An arginine on a helix of the target, a rhodanese-like domain-containing protein from Halobacteriales, hydrogen-bonded to the backbone of the starting nanobody's CDR3 loop. Beside it lay a patch of leucines and prolines, edged by a second arginine and a glutamate. All structures and binding effects described here were computed, not measured.

Target: MVESMSVADLRARIEGGEPSQVVDVRRAWAYHEAHVPGAVNLPLPELPERVDEVDWEAEIVCVCPKGESSLRAARLLEAYEGVPDGATVYNLDDGLRAWDGPVESGADRTTASADGEDAPF

Starting nanobody: QVQLQESGGGLVQPGGSLRLSCAASGSDARLWLAGWYRQPPGKQREWVATISIFGKTDYADSVKGRFAISRDNAKNTVYLQMNDLKPEDTAVYYCNADTHEGTSWGQGTQVTVSS

Backbone model:
């Protein structure tokens, strides 16, 4: 079951030293400009083929600019057997446009994706 | 947008079988999560079965063992094989799917189980 996570809750988890596993489904270009610290970048069109690149943990948060695309990503992850049965998959419903926490810049070390046409936030 | 088209409904006797199809069309019509819902006469729409792009299936208890959901990824099509049909399976059956572009519903196909 996909649960909702607020910007305030995610920020508190990051700043409290117990971060969730954040999955950013924007294109690599937007991720490079600014992203939630520690997030992995799995662009939405590539997600079904790339779910096996991540060691999924107990708490997963999907993010995108508005919270709409990431909800579909979260539903997909709930159907993926590589996500532990006891894991909770969240969607950042308010989206990265509401994000007021810390950010990082630069490429995702695990992979780089082909470019697309999206805003960073 | 992805468009969904159901087919395969009809009239069948109790104990009979039908196979429903749901074909997706549109740009990048890969079905991430797809499923069947049904609306019996005078009742609320209820979930029947789901299949993911990874092949994971799940069923409502009322159809488990009688219905089988499957997919053909090359055709972007999802199927519902309905066996041992009962009068209580009478309903309009709807296809529903998530794609990377959004969530879509078909227009429905009537299944009637009657002597």
């Amino acid at each position: 079951m996909v649960e909702s996570m607020s910007v305030a809750d995610l920020r508190a988890r990051i700043e409290g030293g117990e971060p969730s596993q954040v999955v950013d489904v924007r294109r690599a270009w937007a991720y490079h400009e600014a992203h939630v610290p520690g997030a992995v970048n799995l662009p939405l069109p590539e997600l079904p083929e790339r779910v096996d690149e991540v060691d999924w943990e107990a708490e997963i948060v999907c993010v995108c600019p508005k919270g709409e695309s990431s909800l579909r990503a979260a539903r997909l992850l709930e159907a993926y057997e590589g996500v532990p049965d006891g894991a909770t998959v969240y969607n950042l419903d308010d989206g990265l446009r509401a994000w007021d926490g810390p950010v990082e810049s630069g490429a995702d070390r695990t992979t780089a994706s082909a470019d697309g046409e999206d805003a960073p936030f | 947008q992805v468009q969904l088209q159901e087919s395969g409904g009809g009239l069948v006797q109790p104990g009979g079988s039908l196979r429903l199809s749901c074909a997706a069309s549109g740009s990048d019509a890969r079905l991430w999560l797809a499923g069947w819902y049904r609306q019996p006469p005078g009742k609320q729409r209820e979930w029947v079965a789901t299949i993911s792009i990874f092949g994971k299936t799940d069923y409502a208890d009322s159809v488990k063992g009688r219905f089988a959901i499957s997919r053909d990824n090359a055709k972007n099509t999802v199927y519902l094989q309905m066996n041992d049909l009962k009068p209580e399976d009478t309903a309009v059956y709807y296809c529903n799917a998530d794609t990377h572009e959004g969530t879509s519903w078909g227009q429905g196909t009537q299944v009637t189980v009657s002597s």

Numbering runs sequentially along each chain rather than by an antibody scheme, and every mutation was in the binder.

## Mutant 1

Introducing Ser52Asn/Gly102Leu brought a large decline in predicted binding. Ser52 in CDR2 had only grazed the target's Ala79, and Gly102 in CDR3 its Arg72. The mutant could not be placed reliably, and such faint contacts did not explain the loss.

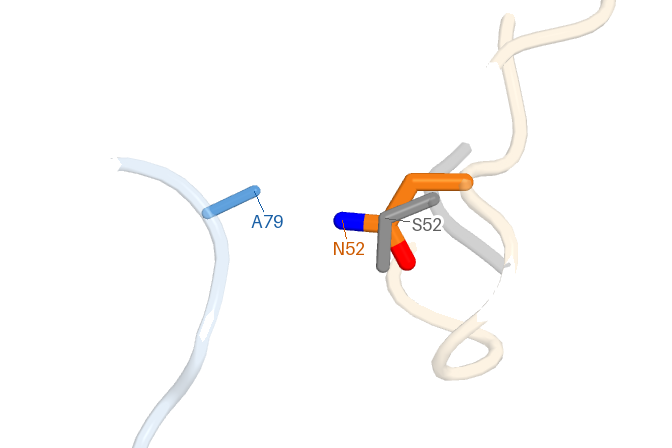
Ser52Asn beside target Ala79, with the old side chain gray, the new one orange and the target blue. These views use one predicted model apiece and draw its polar contacts as dashes; the text follows the consensus of the predictions, so the two can differ.

## Mutant 2

What Trp32Asn/Ser52Asn produced was much weaker modelled binding. Trp32 in CDR1 had rested against the target's Leu44, Leu47, Pro48 and Leu76. A small polar amide probably suited that greasy surface poorly, but no dependable pose emerged, and Ser52Asn may have shared the blame.

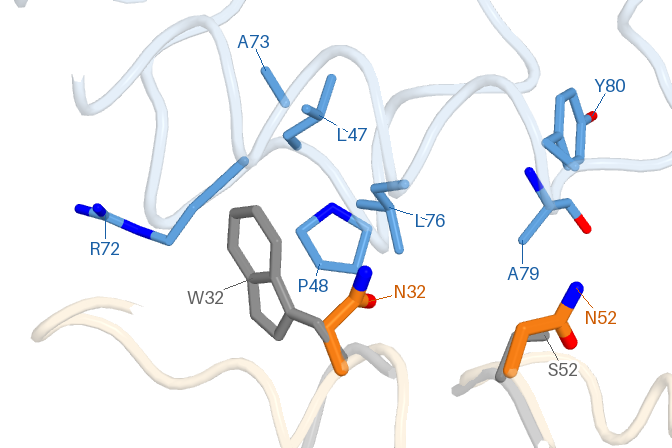
Trp32Asn/Ser52Asn overlaid on the earlier pose, near target Pro48, Leu76 and Ala79.

## Mutant 3

The binder bearing Trp32Arg/Phe54Thr was predicted to fall far short of the starting design. Phe54 in CDR2 had covered the target's Pro48, Val51, Leu76, Ala79 and Tyr80. Exchanging two aromatics for a charge and a small alcohol plausibly removed much of the nonpolar contact, though the new arrangement was uncertain.

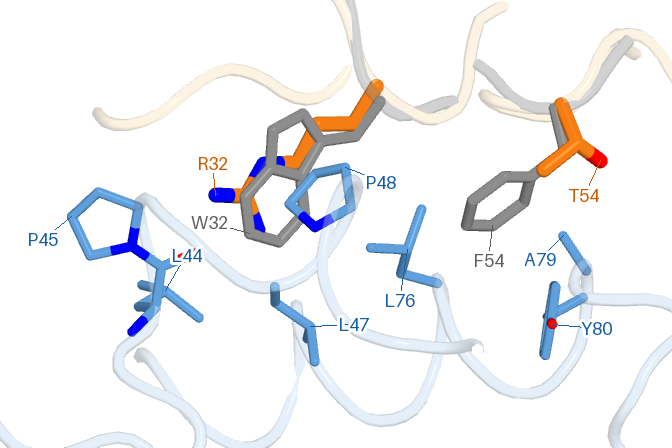
Trp32Arg/Phe54Thr overlaid on the earlier pose, near target Leu44, Pro48, Leu76 and Tyr80.

## Mutant 4

With Leu33Asp/Phe54Trp came a steep drop in computed binding, and no trustworthy pose. Leu33 in CDR1 had leaned on the target's Arg75. Aspartate might seem a natural partner for arginine, but the binder's Asp98 already formed that salt bridge, and a second acid may have been costly to bury. The larger ring's effect could not be separated out.

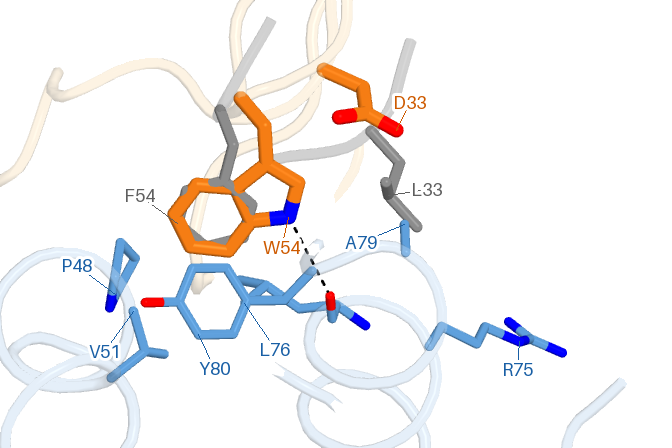
Leu33Asp/Phe54Trp with target Val51, Arg75, Leu76 and Tyr80.

## Mutant 5

Ser52Leu/Thr99Lys produced far weaker predicted binding. The backbone of Thr99 in CDR3 had hydrogen-bonded to the target's Arg72, so lysine may have brought like charges together. Leucine also added bulk near the target's Ala79. Without a settled pose, either remained a possible cause.

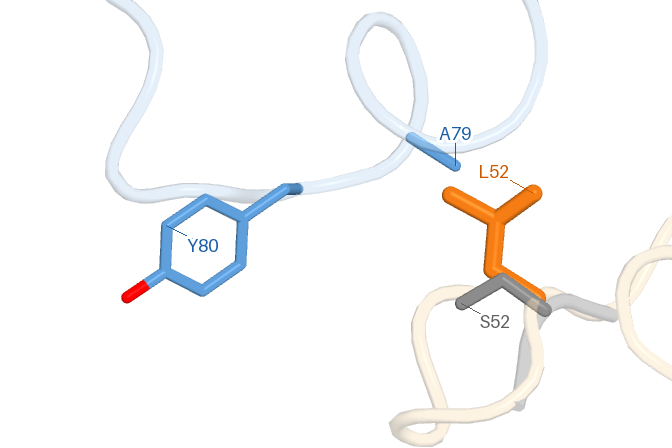
Ser52Leu overlaid on the earlier pose, beside target Ala79 and Tyr80.

## Mutant 6

The binder carrying Ile53Leu/Gly102Glu outperformed the starting design in predicted binding and became the best design so far. Leu53 in CDR2 lay against the target's Pro48, as isoleucine had, and Glu102 only brushed Arg72. Elsewhere, the binder's Glu101 gained a backbone hydrogen bond to Arg72, while its Arg30 lost one to the backbone of target Pro45. Extra negative charge near the arginine may have helped, but neither mutation was tested alone.

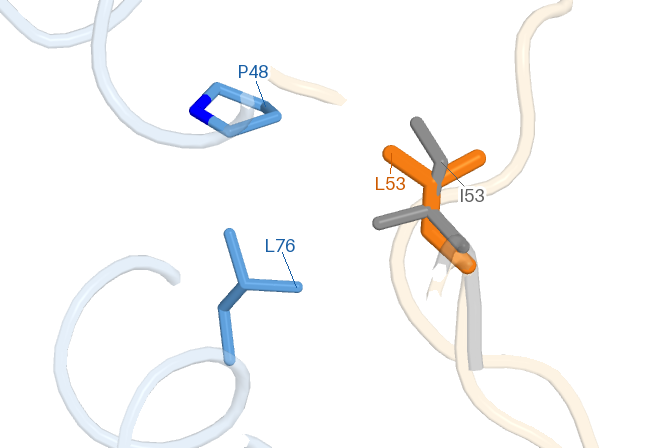
Ile53Leu beside target Pro48 and Leu76.

## Mutant 7

Adding Asp98Trp/Thr99Asp to that design caused a sharp decline in modelled binding. Asp98 in CDR3 had lain against the target's Arg72 and paired with its Arg75. Tryptophan could not form that salt bridge, and an acid one position along apparently did not compensate, although the mutant's placement was unreliable.

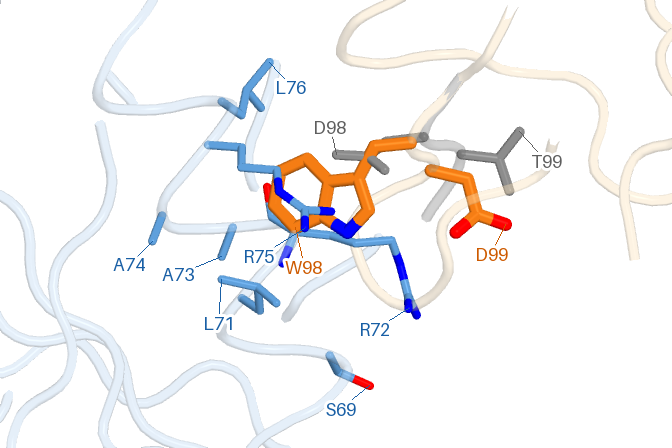
Asp98Trp/Thr99Asp overlaid on the earlier pose, near target Arg72 and Arg75.

## Mutant 8

What Leu33Tyr/Phe54Asp yielded was much weaker computed binding, with no convincing pose. Phe54 had been touching the target's Val51, Leu76 and Tyr80, where a carboxylate would probably shed water for little return. Tyrosine may also have been too bulky for leucine's place against target Arg75.

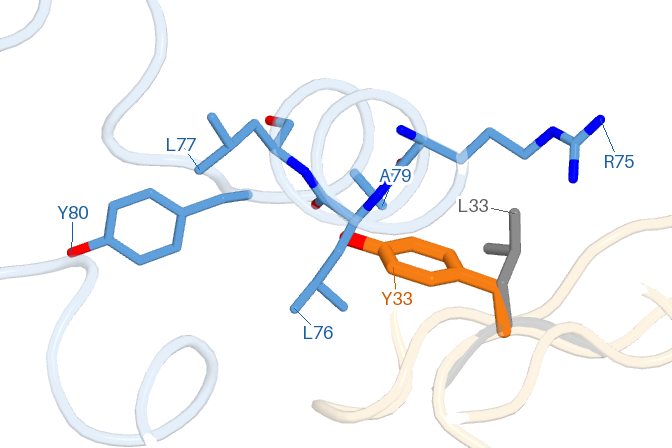
Leu33Tyr overlaid on the earlier pose, near target Arg75, Leu76 and Ala79.

## Mutant 9

The binder bearing Leu33Gly/Phe54Trp was predicted to outperform the best design so far, and both mutations were kept. Gly33 gave up the contact with target Arg75, while Trp54 met Leu76, Ala79 and Tyr80 where phenylalanine had met Val51, Leu76 and Tyr80. The binder's Leu53 also reached Leu76, and its Trp32 lost target Leu47.

The same tryptophan had fared badly alongside Asp33, in an earlier background. Glycine may have made room for the larger ring without burying a charge. A mutation in a losing pair was therefore not necessarily harmful itself.

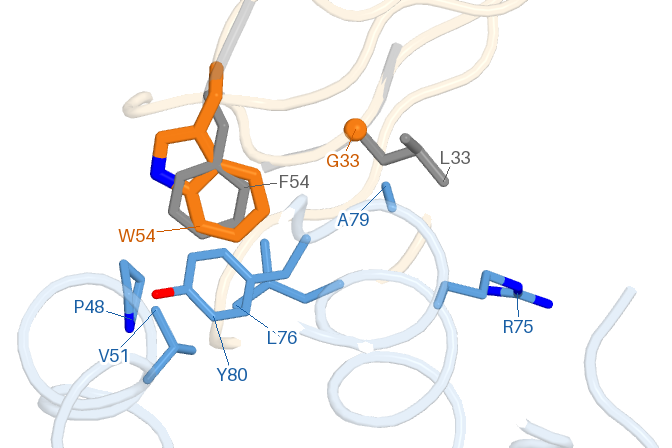
Leu33Gly/Phe54Trp with target Arg75, Leu76, Ala79 and Tyr80.

## Mutant 10

Introducing Trp32Leu/His100Ile improved predicted binding, and this pair too was carried forward. Trp32 had pressed on the target's Leu44, Pro48, Arg72 and Leu76, whereas leucine only skimmed Leu44, Pro48 and Leu76. Ile100 in CDR3 retained histidine's contacts with target Leu44 and Pro45 and its backbone hydrogen bond to Arg72, and the binder's Trp54 gained target Val51. Isoleucine may have matched its nonpolar neighbours better, or the smaller Leu32 may have let CDR2 settle closer.

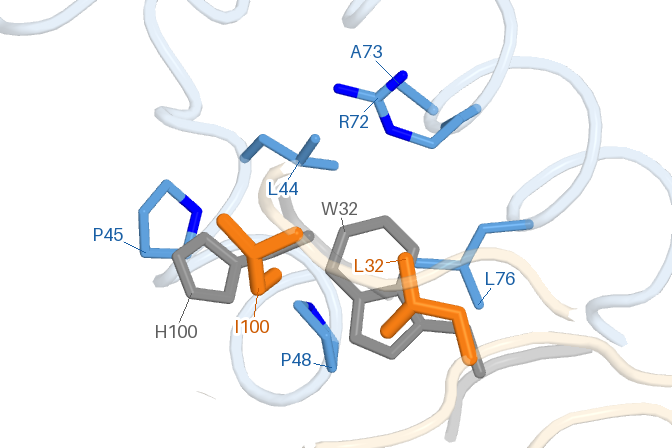
Trp32Leu/His100Ile with target Leu44, Pro45, Pro48, Arg72 and Leu76.

## Mutant 11

Thr99Trp/Glu102Gln produced far weaker modelled binding. Position 99 kept its backbone hydrogen bond to the target's Arg72, and position 102 its glancing touch, so the contacts did not explain the result. Losing a negative charge near arginine was one possible reason, and tryptophan's bulk another.

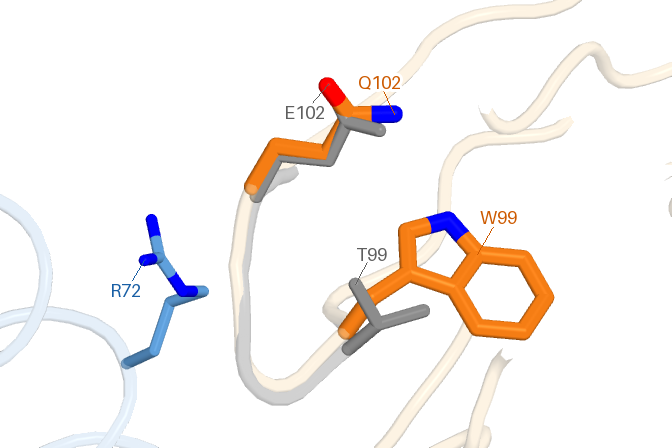
Thr99Trp/Glu102Gln beside target Arg72.

## Mutant 12

The binder with Asp98Arg/Thr99Ser greatly underperformed the best design so far in computed binding, and its position was left unresolved. Serine was a mild change that could still offer its backbone to target Arg72. The likelier culprit was Arg98, which replaced the acidic partner of target Arg75 with a repelling charge.

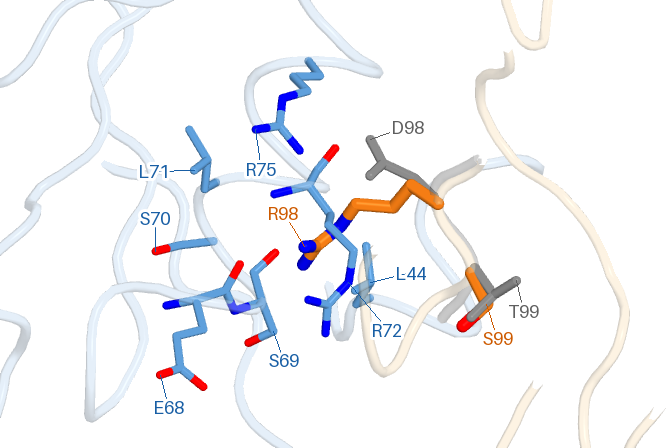
Asp98Arg/Thr99Ser overlaid on the earlier pose, near target Glu68, Arg72 and Arg75.

## Mutant 13

Restoring two starting residues through Trp54Phe/Glu102Gly brought a large decline in predicted binding. Phenylalanine touched the same target residues as tryptophan, and glycine still grazed Arg72. However, the binder's Glu101 lost its backbone hydrogen bond to Arg72, and its Arg30 left target Pro48. That bond had appeared when Glu102 arrived, suggesting that glycine made the loop too flexible, though the smaller ring may also have mattered.

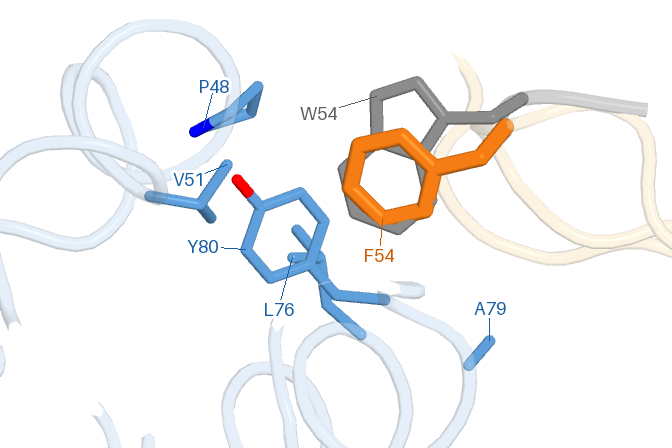
Trp54Phe with target Val51, Leu76, Ala79 and Tyr80.

## Mutant 14

What Arg30Met/Ser52Gly gave was much weaker computed binding. Arg30 in CDR1 had rested on the target's Pro48 and formed a salt bridge with Glu49, while methionine made no lasting contact. Gly52, like serine, scarcely reached target Ala79, and the binder's Trp54 traded Ala79 for Pro48. The lost charge pair was the simplest explanation, though it was not isolated.

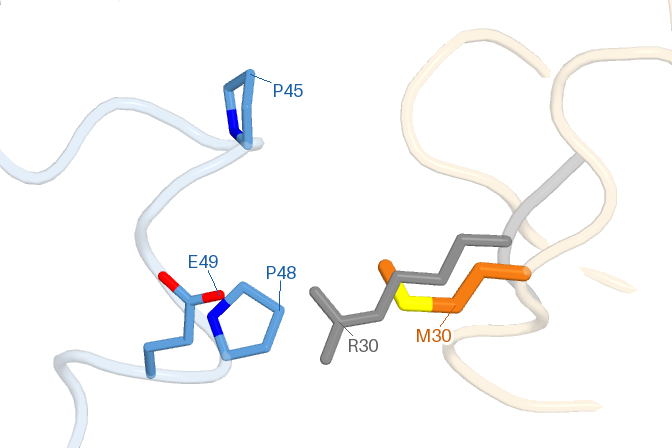
Arg30Met with target Pro45, Pro48 and Glu49.

## Mutant 15

The binder bearing Arg30Glu/Leu53Arg was predicted to trail the best design so far by a wide margin, with no credible pose. Glutamate probably repelled the target's Glu49, and arginine put a charge where leucine had fitted against nonpolar Pro48 and Leu76.

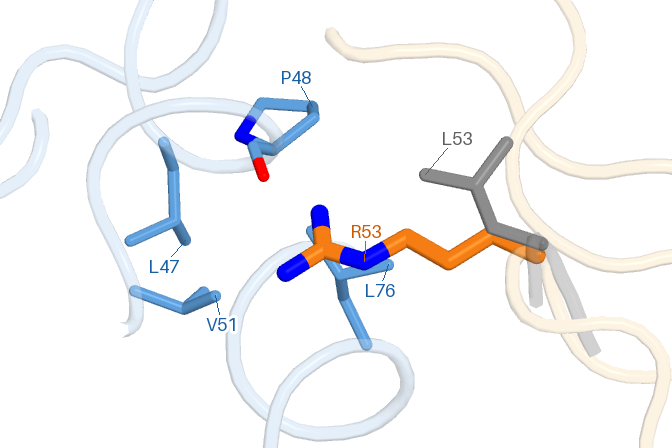
Leu53Arg overlaid on the earlier pose, near target Pro48, Val51 and Leu76.

## Mutant 16

Introducing Leu53Val/Thr99Ser brought essentially no shift in predicted binding, and the pair was not kept. Valine preserved the contacts with target Pro48 and Leu76, and serine the backbone hydrogen bond to Arg72. The binder's Leu32 settled onto target Leu44 and Leu76, while its Arg30 exchanged contact with Pro48 for a hydrogen bond to the Pro45 backbone. This tolerance of serine strengthened the case against Arg98 in mutant 12.

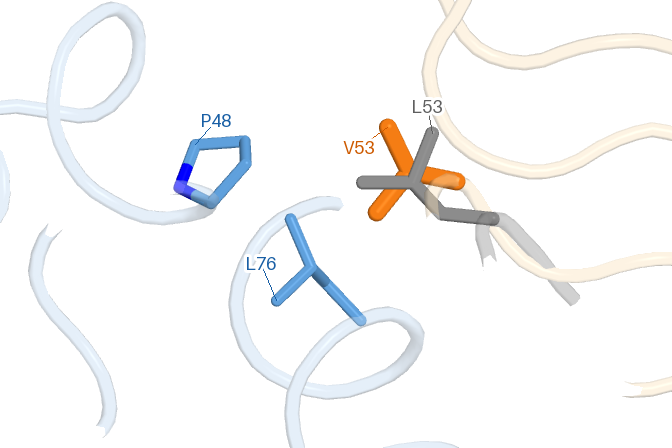
Leu53Val beside target Pro48 and Leu76.

## What the target favored

The best design overall was mutant 10, which carried Trp32Leu/Leu33Gly/Ile53Leu/Phe54Trp/His100Ile/Gly102Glu. It was predicted to bind far better than the start, through a confidently modelled interface.

Final nanobody: QVQLQESGGGLVQPGGSLRLSCAASGSDARLLGAGWYRQPPGKQREWVATISLWGKTDYADSVKGRFAISRDNAKNTVYLQMNDLKPEDTAVYYCNADTIEETSWGQGTQVTVSS

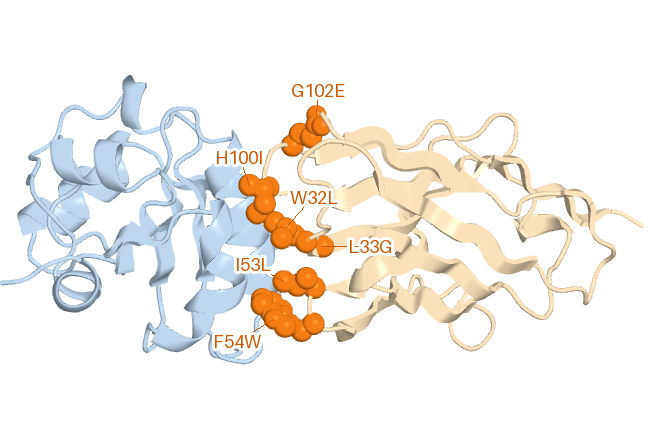
The final complex, with the target pale blue, the binder pale orange and side chains that differ from the start as orange spheres.

The predictions favored a nonpolar centre: tryptophan at binder position 54 against the target's Val51, Leu76, Ala79 and Tyr80, an aliphatic residue at 53 against Pro48 and Leu76, and isoleucine at 100 against Leu44 and Pro45. Smaller residues at binder positions 32 and 33 accompanied that arrangement.

Around the centre they favored complementary charges, with binder Arg30 facing target Glu49 and binder Asp98 facing target Arg75. The backbone of binder residues 99 to 101 held the target's Arg72, and designs did best with a small, neutral side chain at 99 and glutamate at 102.

Because mutations came in pairs, these preferences remained inferences. The changes the predictions most discouraged were putting polar or charged groups on the nonpolar patch, removing or reversing either salt bridge, and adding bulk or charge at position 99.